The target is a DUF4154 domain-containing protein from a Terriglobia bacterium.

Target sequence: MGTPTASWEPRWCGVFTERSPGDSKIRRAPRMRFHFTVAVGLALVITAAWGQVADEYQVKAFFLYNFTRYVEWPAQRFNSPSDPLVICVLGQNPFGNALEEAVKGKAVDGRTLVVRGLSDLHPPCTCHILFVSASERKRFQAAAGVVRTAGVLTVGEAEGFVNDGGVINFKLDDGKVRFEINVEAAAQEQLHISSKLLSLARIVRK

Starting minibinder sequence: MSEEKKELAEELMEELKEFFKDNGLEEEFEEFYESYFESNDLDNLSEEELESYFDKFLDLIDIAQENLRRRRRRRR

Modelled complex:
């Protein structure tokens, strides 16, 4: 009869793991005893594993951090002045450690910044920013009706993300990172976007 | 209006400098900053120059991205 779900309604977000978006998924591979072949493969894998995060995602991480400085969430999205501001990455993390490094040791309005990986969109959720990689666009699209009013800054990178109800979408313009903002979608999320951020964006849906 | 844009320019420049530093591009930042802004102190910018400042900010981001791309290609 009296259920506590009425006071605040995080209905679409699930937390799979509270930790590292890095090297956490190990497919069970057969362990082979062909040492010569393994040695060559390990050398190539080691080189690839030390490969840098793509320049694109270094820049996108910079922008995601700066979005925390120029977007205001409804007060109801926080329980106390010291609650952290949570940035969620849905699915495969394309940032490597770049996003965590971009926010490490920083605070906005007295709130620490926390990066969290999500494997699925299941309620309840405490994300303030939800990054949706291109591979997760259809999953977001299926949940967009619920997310659209949850007080979440949704940020995508696939064509059509704003048409799916997303607020900010990254785009590549001749390889250069740009972004567009749907101000009506932001209003539906009850987000206030500073004119400072709007000066850098392409505005869609007046 | 002019004051709000000047505050934005100062805030973004500090974040951009830190971004270059964190990515090992301090020398590139100093070179490009001097090239882009040495003759135009932020305090002395006209309204038109200040509005073009945000385009220059994006140009600096693009320069950082290109330098990061070149470093990645060389490692291969």
């Amino acid at each position: 009869m009296g259920t506590p779900t009425a006071s605040w309604e995080p209905r679409w977000c699930g937390v799979f793991t509270e930790r590292s978006p890095g090297d956490s998924k190990i497919r069970r591979a057969p362990r082979m005893r062909f040492h010569f072949t393994v040695a060559v493969g390990l050398a190539l894998v080691i080189t690839a594993a030390w490969g840098q995060v793509a320049d694109e995602y270094q820049v996108k991480a910079f922008f995601l951090y700066n979005f925390t400085r120029y977007v205001e969430w409804p007060a109801q999205r926080f329980n106390s002045p010291s609650d952290p501001l949570v940035i969620c990455v849905l699915g495969q993390n394309p940032f490597g450690n770049a996003l965590e490094e971009a926010v490490k040791g920083k605070a906005v309005d007295g709130r620490t910044l926390v990066v969290r990986g999500l494997s699925d969109l299941h309620p309840p959720c405490t994300c303030h920013i939800l990054f949706v990689s291109a591979s997760e666009r259809k999953r977001f699209q299926a949940a967009a009706g619920v997310v659209r009013t949850a007080g979440v800054l949704t940020v995508g990178e696939a064509e059509g993300f704003v048409n799916d109800g997303g607020v900010i979408n990254f785009k590549l313009d001749d390889g250069k990172v740009r972004f567009e903002i749907n101000v009506e979608a932001a209003a539906q999320e009850q987000l206030h976007i500073s004119s400072k951020l709007l000066s850098l964006a392409r505005i869609v849906r007046k | 209006m002019s004051e709000e844009k000047k505050e934005l320019a100062e805030e973004l420049m500090e974040e951009l400098k830190e971004f270059f530093k964190d990515n090992g591009l301090e020398e590139e930042f100093e070179e490009f900053y001097e090239s882009y802004f040495e003759s135009n102190d932020l305090d002395n910018l006209s309204e038109e120059e200040l509005e073009s400042y945000f385009d220059k900010f994006l140009d600096l981001i693009d320069i950082a991205q290109e330098n990061l791309r070149r470093r990645r290609r060389r490692r291969r």

All structures and binding effects described here are computed, and none is measured.

## Design 1

Problem: What do I61V and L68H, both in the binder's third helix, do to the starting design?

Solution: They cause a large predicted loss. I61 rests against target V59, F62 and F63, and L68 against target D55 and Q58. Valine may be too short for that hydrophobic patch, but the variant cannot be placed reliably, and either replacement could be responsible. The starting sequence remains the working design.

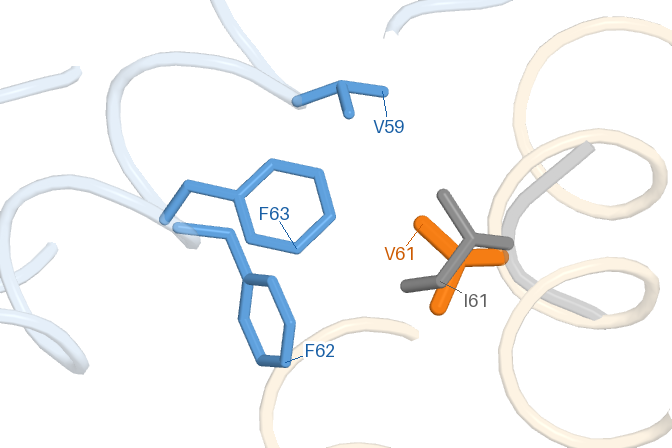
I61V overlaid on the earlier pose, with the old side chain gray, the new one orange, and target V59, F62 and F63 blue. The close-ups each come from a single predicted structure, whose polar contacts are dashed; the text goes by what most predictions agree on, which may be fewer bonds.

## Design 2

Problem: How does the binder fare with E15Y in the first helix and R69K, R72Y and R75E in the third?

Solution: Computed binding goes down sharply, and the set is dropped. Binder E15 forms a salt bridge with target R69, binder R69 and R72 pair with target D55, and R75 has no lasting partner. Tyrosine cannot form salt bridges, a plausible cost, although the new contacts are uncertain.

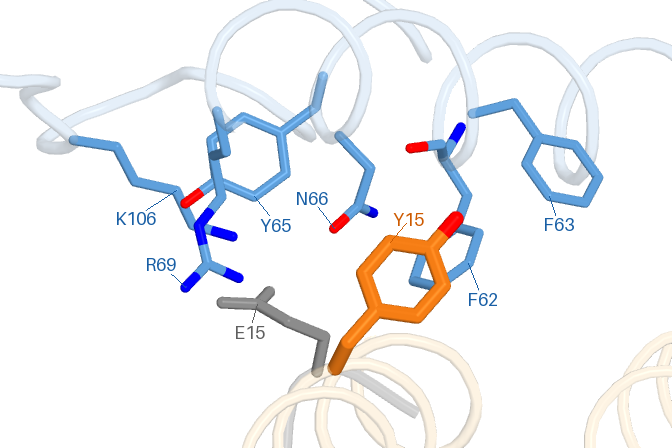
E15Y overlaid on the earlier pose, near target F62, R69 and K106.

## Design 3

Problem: What follows from D62S alone, in the third helix?

Solution: It is predicted to be very damaging, so D62 stays. The aspartate lies against target K176 and pairs with target R178. Serine may offer too little contact with this strand, though no dependable structure confirms that.

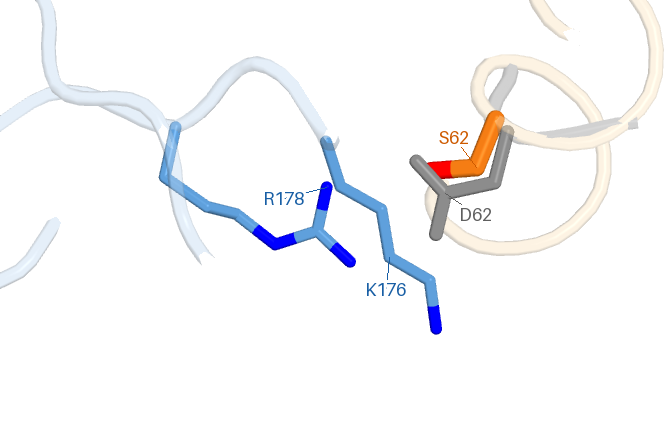
D62S overlaid on the earlier pose, beside target K176 and R178.

## Design 4

Problem: L12I in the first helix and R69K in the third both preserve side-chain character. What is their effect?

Solution: They are predicted to be tolerated, with no clear change, and the working design stays. L12 contacts target L200, whereas I12 only grazes target Y70. K69 still touches target D55 but lacks arginine's salt bridge. Hydrogen bonds from binder E4 and E11 also disappear, so the contacts do not explain the even result.

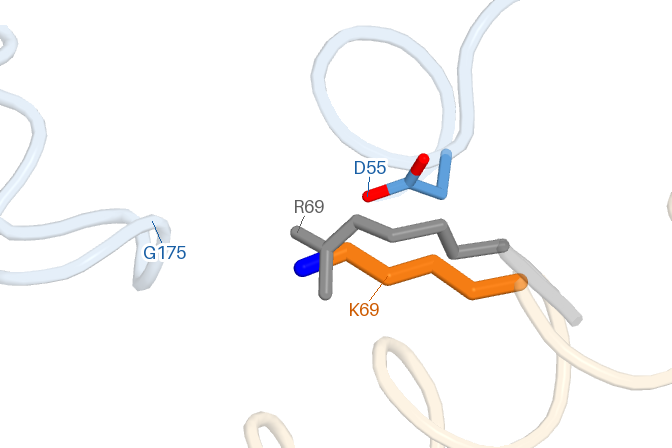
R69K beside target D55 and G175.

## Design 5

Problem: What happens when L8N puts a polar side chain in the first helix?

Solution: Computed binding goes up, and N8 enters the working design. Leucine simply leans on target K196, while asparagine keeps that contact and adds a hydrogen bond, which may explain the gain. Nearby, binder L12 shifts from target L200 to target Y70 and K196, and binder E11 loses its hydrogen bond to target Y70.

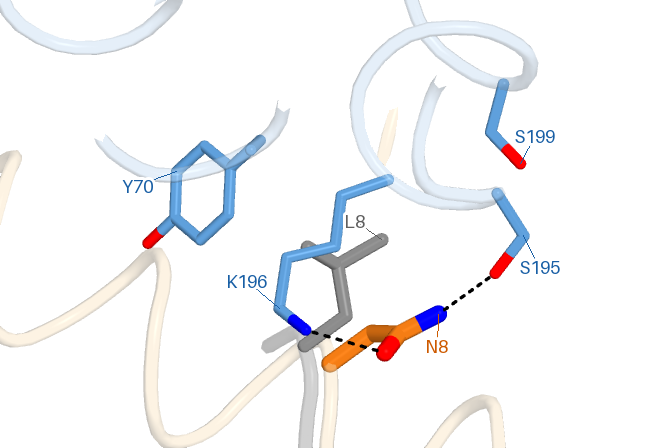
L8N among target Y70, S195, K196 and S199.

## Design 6

Problem: How does N8F fare alongside the third-helix replacements F57W, D62R and R72K?

Solution: The combination is predicted to impair binding severely and is discarded. It alters N8's bond to target K196, F57's contact with target F62 and L200, and R72's pairing with target D55. D62R puts a positive charge near target K176 and R178, suggesting repulsion, but no trustworthy arrangement emerges to show it.

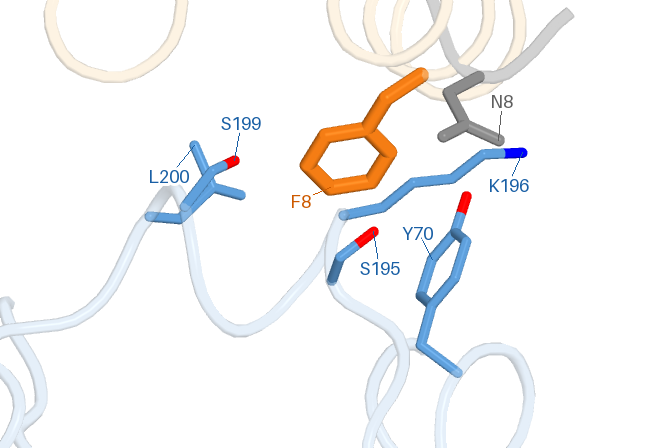
N8F near target Y70, K196 and L200.

## Design 7

Problem: What comes of E18Y in the first helix with D62N, L68F and R69V in the third?

Solution: A large predicted loss leaves the working design unchanged. Binder E18, D62 and R69 form salt bridges with target K106, R178 and D55, respectively, and L68 touches target Q58. Removing those charges together may be the cause, though the variant's position is unresolved.

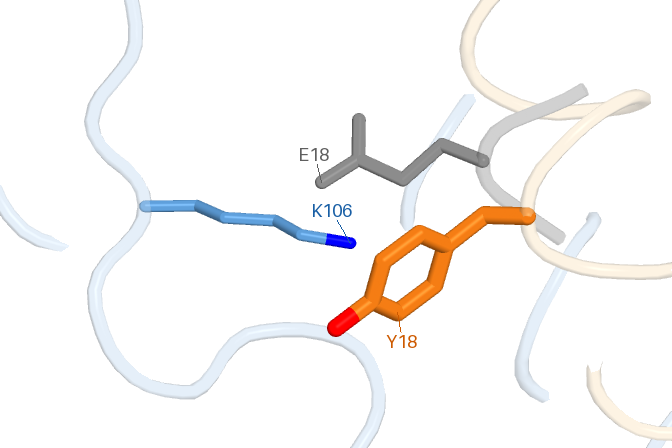
E18Y overlaid on the earlier pose, beside target K106.

## Design 8

Problem: What if N8F is combined with L58F and I61L in the third helix?

Solution: This set is predicted to be advantageous and is carried forward. F8 gives up the hydrogen bond but spans target Y70, K196 and L200. F58 adds target F63 to leucine's contacts with target R178 and L200. L61 reaches target V59 as well as F62 and F63. Fuller hydrophobic coverage is a likely reason, with no single replacement isolated. N8F also appears in design 6, showing how little a group's outcome says about each member.

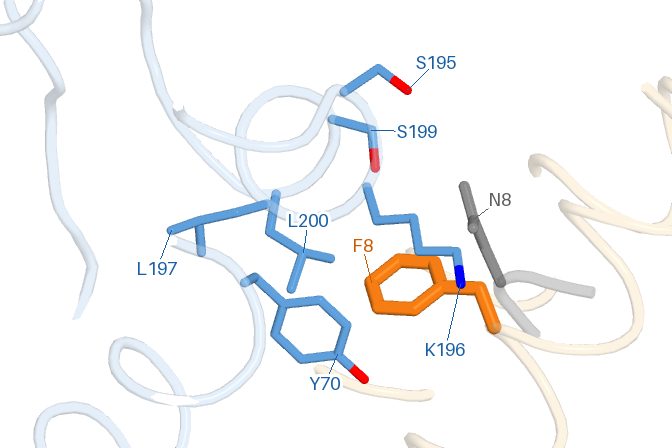
N8F among target Y70, K196, L197 and L200.

## Design 9

Problem: How does binding respond to E11A in the first helix, F58N and D62E in the third, and R76L at the tail?

Solution: Computed binding goes down steeply, and nothing is kept. Alanine cannot reproduce E11's polar bonds to target Y70 and K196, and asparagine lacks the ring that F58 sets against target F63 and L200. Both may matter, as may lengthening D62 beside target R178. R76 has no stable contact, and the variant has no reliable placement.

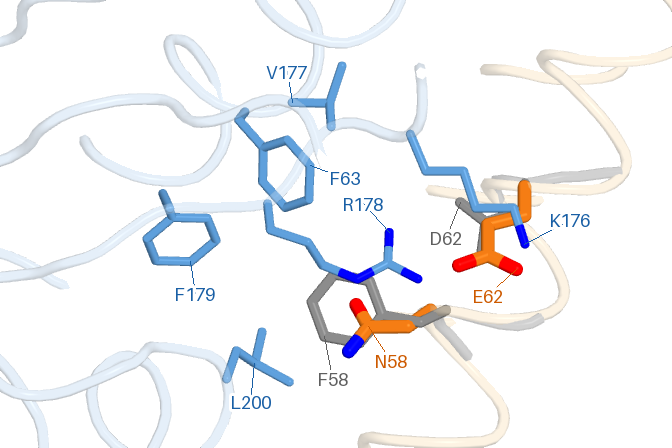
F58N and D62E overlaid on the earlier pose, near target F63, K176, R178 and L200.

## Design 10

Problem: What do E11F and E18D in the first helix do together with L61F?

Solution: They are predicted to be highly damaging and are set aside. E11 loses the carboxylate that engages target Y70 and K196, while E18 only brushes target K106 to begin with. A ring may crowd L61's site at target V59, F62 and F63, but the new geometry is unclear.

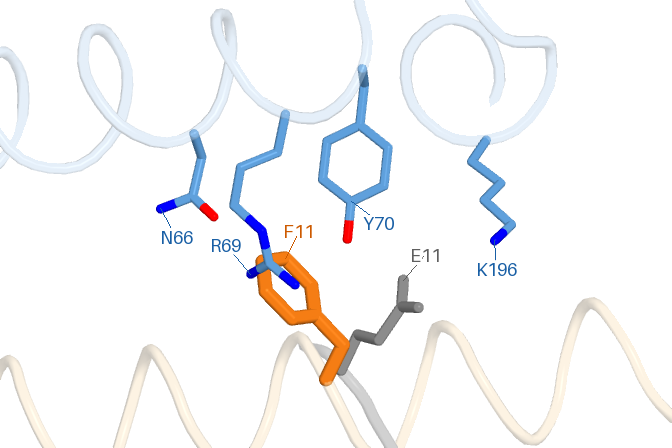
E11F overlaid on the earlier pose, near target N66, R69, Y70 and K196.

## Design 11

Problem: Where do F8E in the first helix and L61Y and R75W in the third lead?

Solution: They lead to a large predicted loss, so the working design stands. F8E puts a charge where a ring meets target Y70, K196 and L200, and L61Y brings bulk and a hydroxyl to target V59, F62 and F63. Either could disrupt hydrophobic packing, though no credible complex is available to check. R75 has no regular partner to lose.

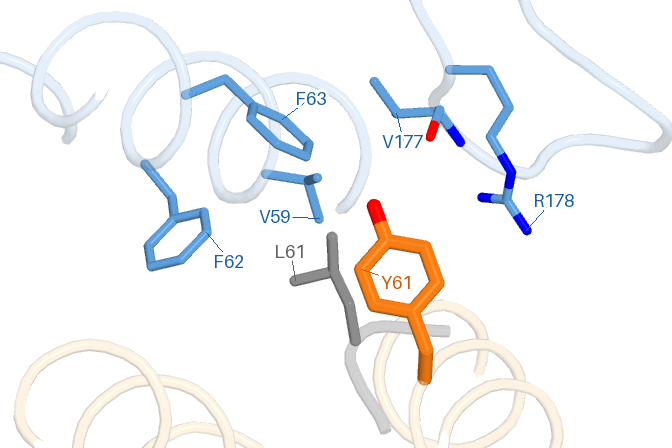
L61Y overlaid on the earlier pose, near target V59, F62 and F63.

## Design 12

Problem: What results from E11D and F19L in the first helix with A64F and L68Y in the third?

Solution: The result is a predicted gain, and all are adopted. D11 keeps the hydrogen bond to target Y70 and switches its salt bridge from target K196 to target R69. L19 retains target F62 but releases target Q58 and V59, which F64 now covers from a previously unengaged position. Y68 preserves leucine's contacts with target D55 and Q58 and adds hydrogen bonds to target Q58 and the V53 backbone. The new rings may together outweigh the smaller side chain at position 19.

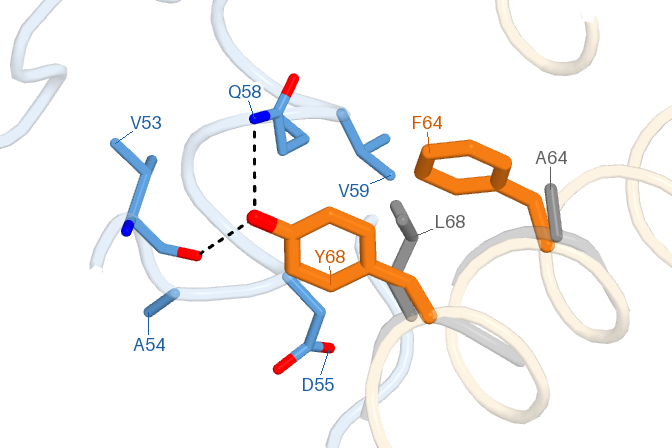
L68Y and A64F beside target V53, D55, Q58 and V59.

## Design 13

Problem: What is the effect of F8Q and E18D in the first helix plus F57L and Q65I in the third?

Solution: They are predicted to impair binding greatly and are not retained. Q65 hydrogen-bonds to target D55 and the backbone of target G175 and V177, which isoleucine's side chain cannot do. F8 and F57 lose rings that meet target Y70 and F62, respectively, and E18, paired with target K106, is shortened. With the new contacts undetermined, any of these could contribute.

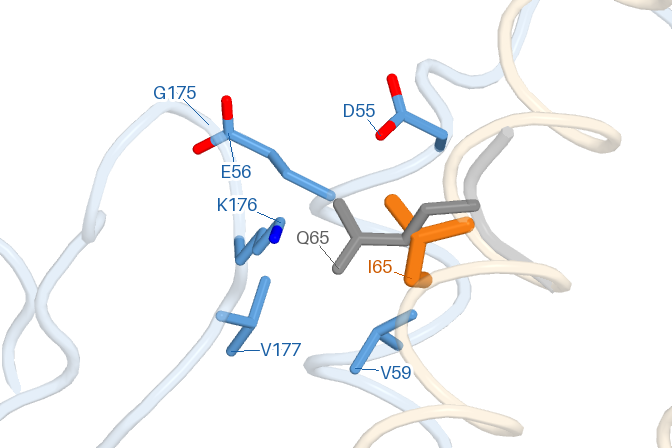
Q65I overlaid on the earlier pose, near target D55, V59, G175 and V177.

## Design 14

Problem: How do D22R in the first helix, F32Y in the second, L42V in a loop and D62H in the third helix fare?

Solution: Computed binding goes up, making this the working design. D22 skims target W50, whereas R22 lies against target A102. Positions 32 and 42 make no persistent target contact before or after. H62 gives up the salt bridge to target R178, stays against target K176 and hydrogen-bonds to the target G175 backbone. Binder D59 gains a salt bridge to target K176, while binder Q65 and Y68 lose bonds to the target backbone. Position 62 thus seems not to need a negative charge in this setting.

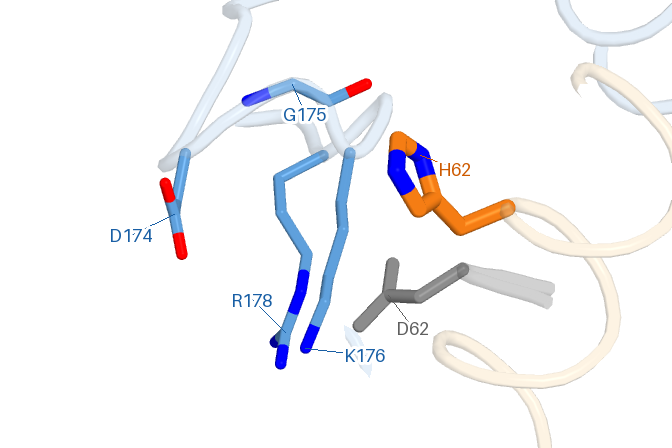
D62H beside target D174, G175, K176 and R178.

## Design 15

Problem: What does the single loop replacement N40I do?

Solution: It is predicted to improve binding and is kept. Neither side chain touches the target consistently, so direct contacts do not explain the gain. Binder E18 regains a salt bridge to target K106, which might reflect an indirect effect.

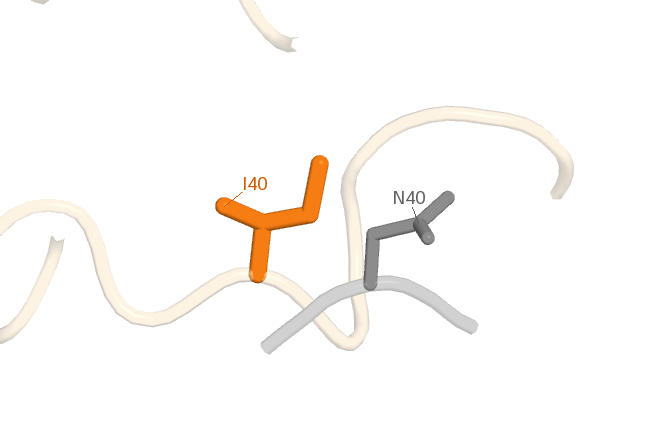
N40I with the old binder overlaid on the new pose and no target residue near enough to draw.

## Design 16

Problem: What happens with D11Y, L12E and R22H in the first helix and F58W in the third?

Solution: A large predicted loss rules them out. Y11 touches target R69 but loses aspartate's polar bonds, E12 leaves target L200 to hydrogen-bond with target Y70, and H22 trades target A102 for a faint contact with target E101. Binder E15 and E18 also lose their salt bridges. W58 adds target F179 and a bond to the target L200 backbone, but any benefit appears outweighed along the first helix.

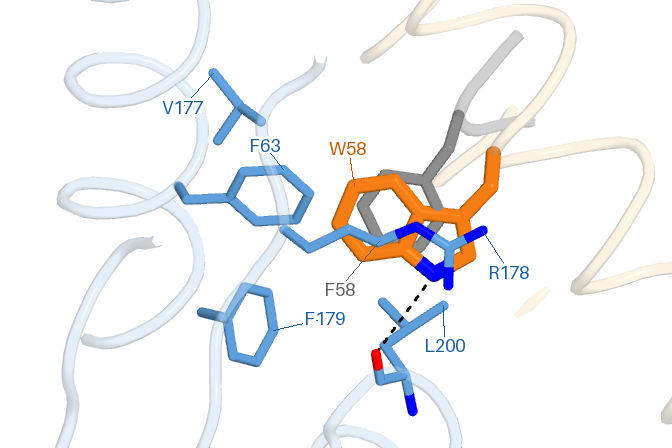
F58W among target F63, R178, F179 and L200.

## Design 17

Problem: How does the binder respond to L16A in its first helix and D55E in its third?

Solution: The pair brings a predicted gain and joins the working design. A16 settles against target F62, which leucine only grazes, and E55 preserves the salt bridge to target R178. Binder F58 reaches target F179, and Q65 and Y68 recover bonds to the target backbone, while F57 loses target F63. A small repositioning of the helices could account for this.

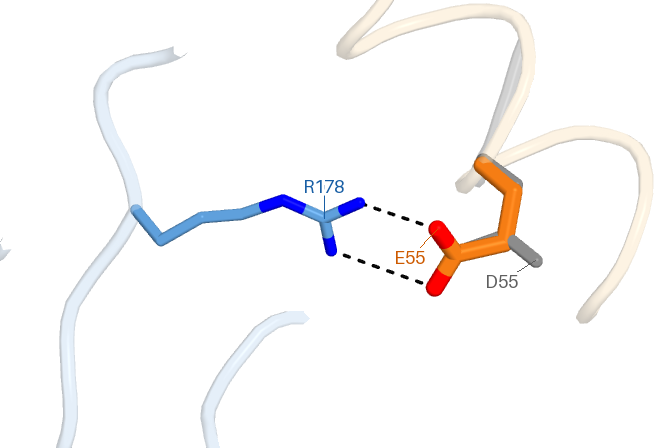
Binder D55E beside target R178.

## Design 18

Problem: What do K5A, F8L and A16F in the first helix do with R69Y in the third?

Solution: Computed binding goes down markedly, and they are rejected. A5 loses a marginal contact with target S199, while L8 and F16 keep their predecessors' partners. Y69 exchanges the salt bridge with target D55 for contact with target Q52. Binder Q65 also loses its hydrogen bond to target D55, and F57 leaves target F62. These losses may contribute, though none is tested alone.

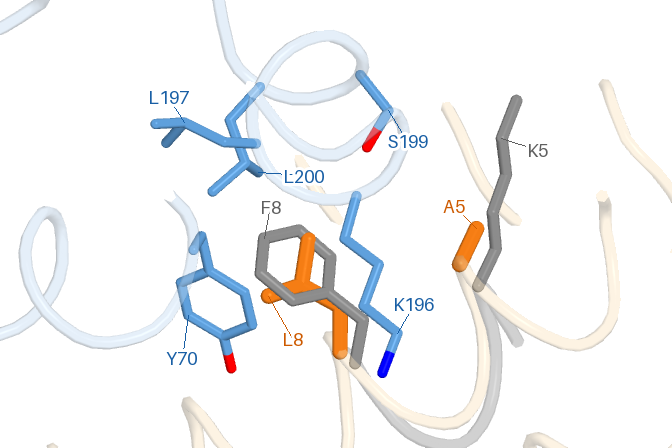
F8L and K5A near target Y70, K196, S199 and L200, with the old binder overlaid on the new pose.

## What the predictions favor

Design 17 is the best overall, with a large predicted gain over the start and a confidently modelled interface.

Final sequence: MSEEKKEFAEDLMEEAKELFKRNGLEEEFEEYYESYFESIDVDNLSEEELESYFEKFFDLLHIFQENYRRRRRRRR

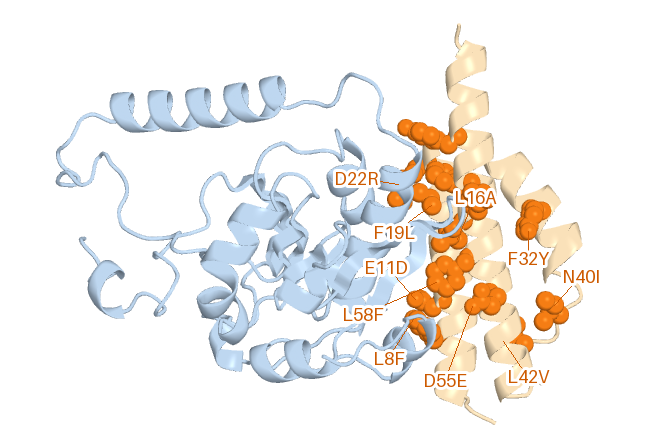
The final complex, with the target pale blue, the binder pale orange and side chains that differ from the start as orange spheres.

The predictions favor a hydrophobic center formed by the binder's first and third helices. F8, L12 and F54 cover target L200, while A16, L19 and F57 meet target F62. Aromatic F58 and aliphatic L61 share target F63, and F64 covers target Q58 and V59.

Around that center, they favor complementary charges and hydrogen bonds. Acidic binder residues at 11, 15, 55 and 59 face target R69, K106, R178 and K176. Binder Q65 and R69 engage target D55, Y68 bonds to target Q58 and V53, and H62 lies along target G175 and K176.

The clearest thing to avoid is serine at binder position 62. Aromatic rings at 11 or 61, a small polar residue at 58, and loss of the charge at 15 or 69 or the amide at 65 also accompany large predicted losses, but only in combination with other replacements, so those warnings are less certain.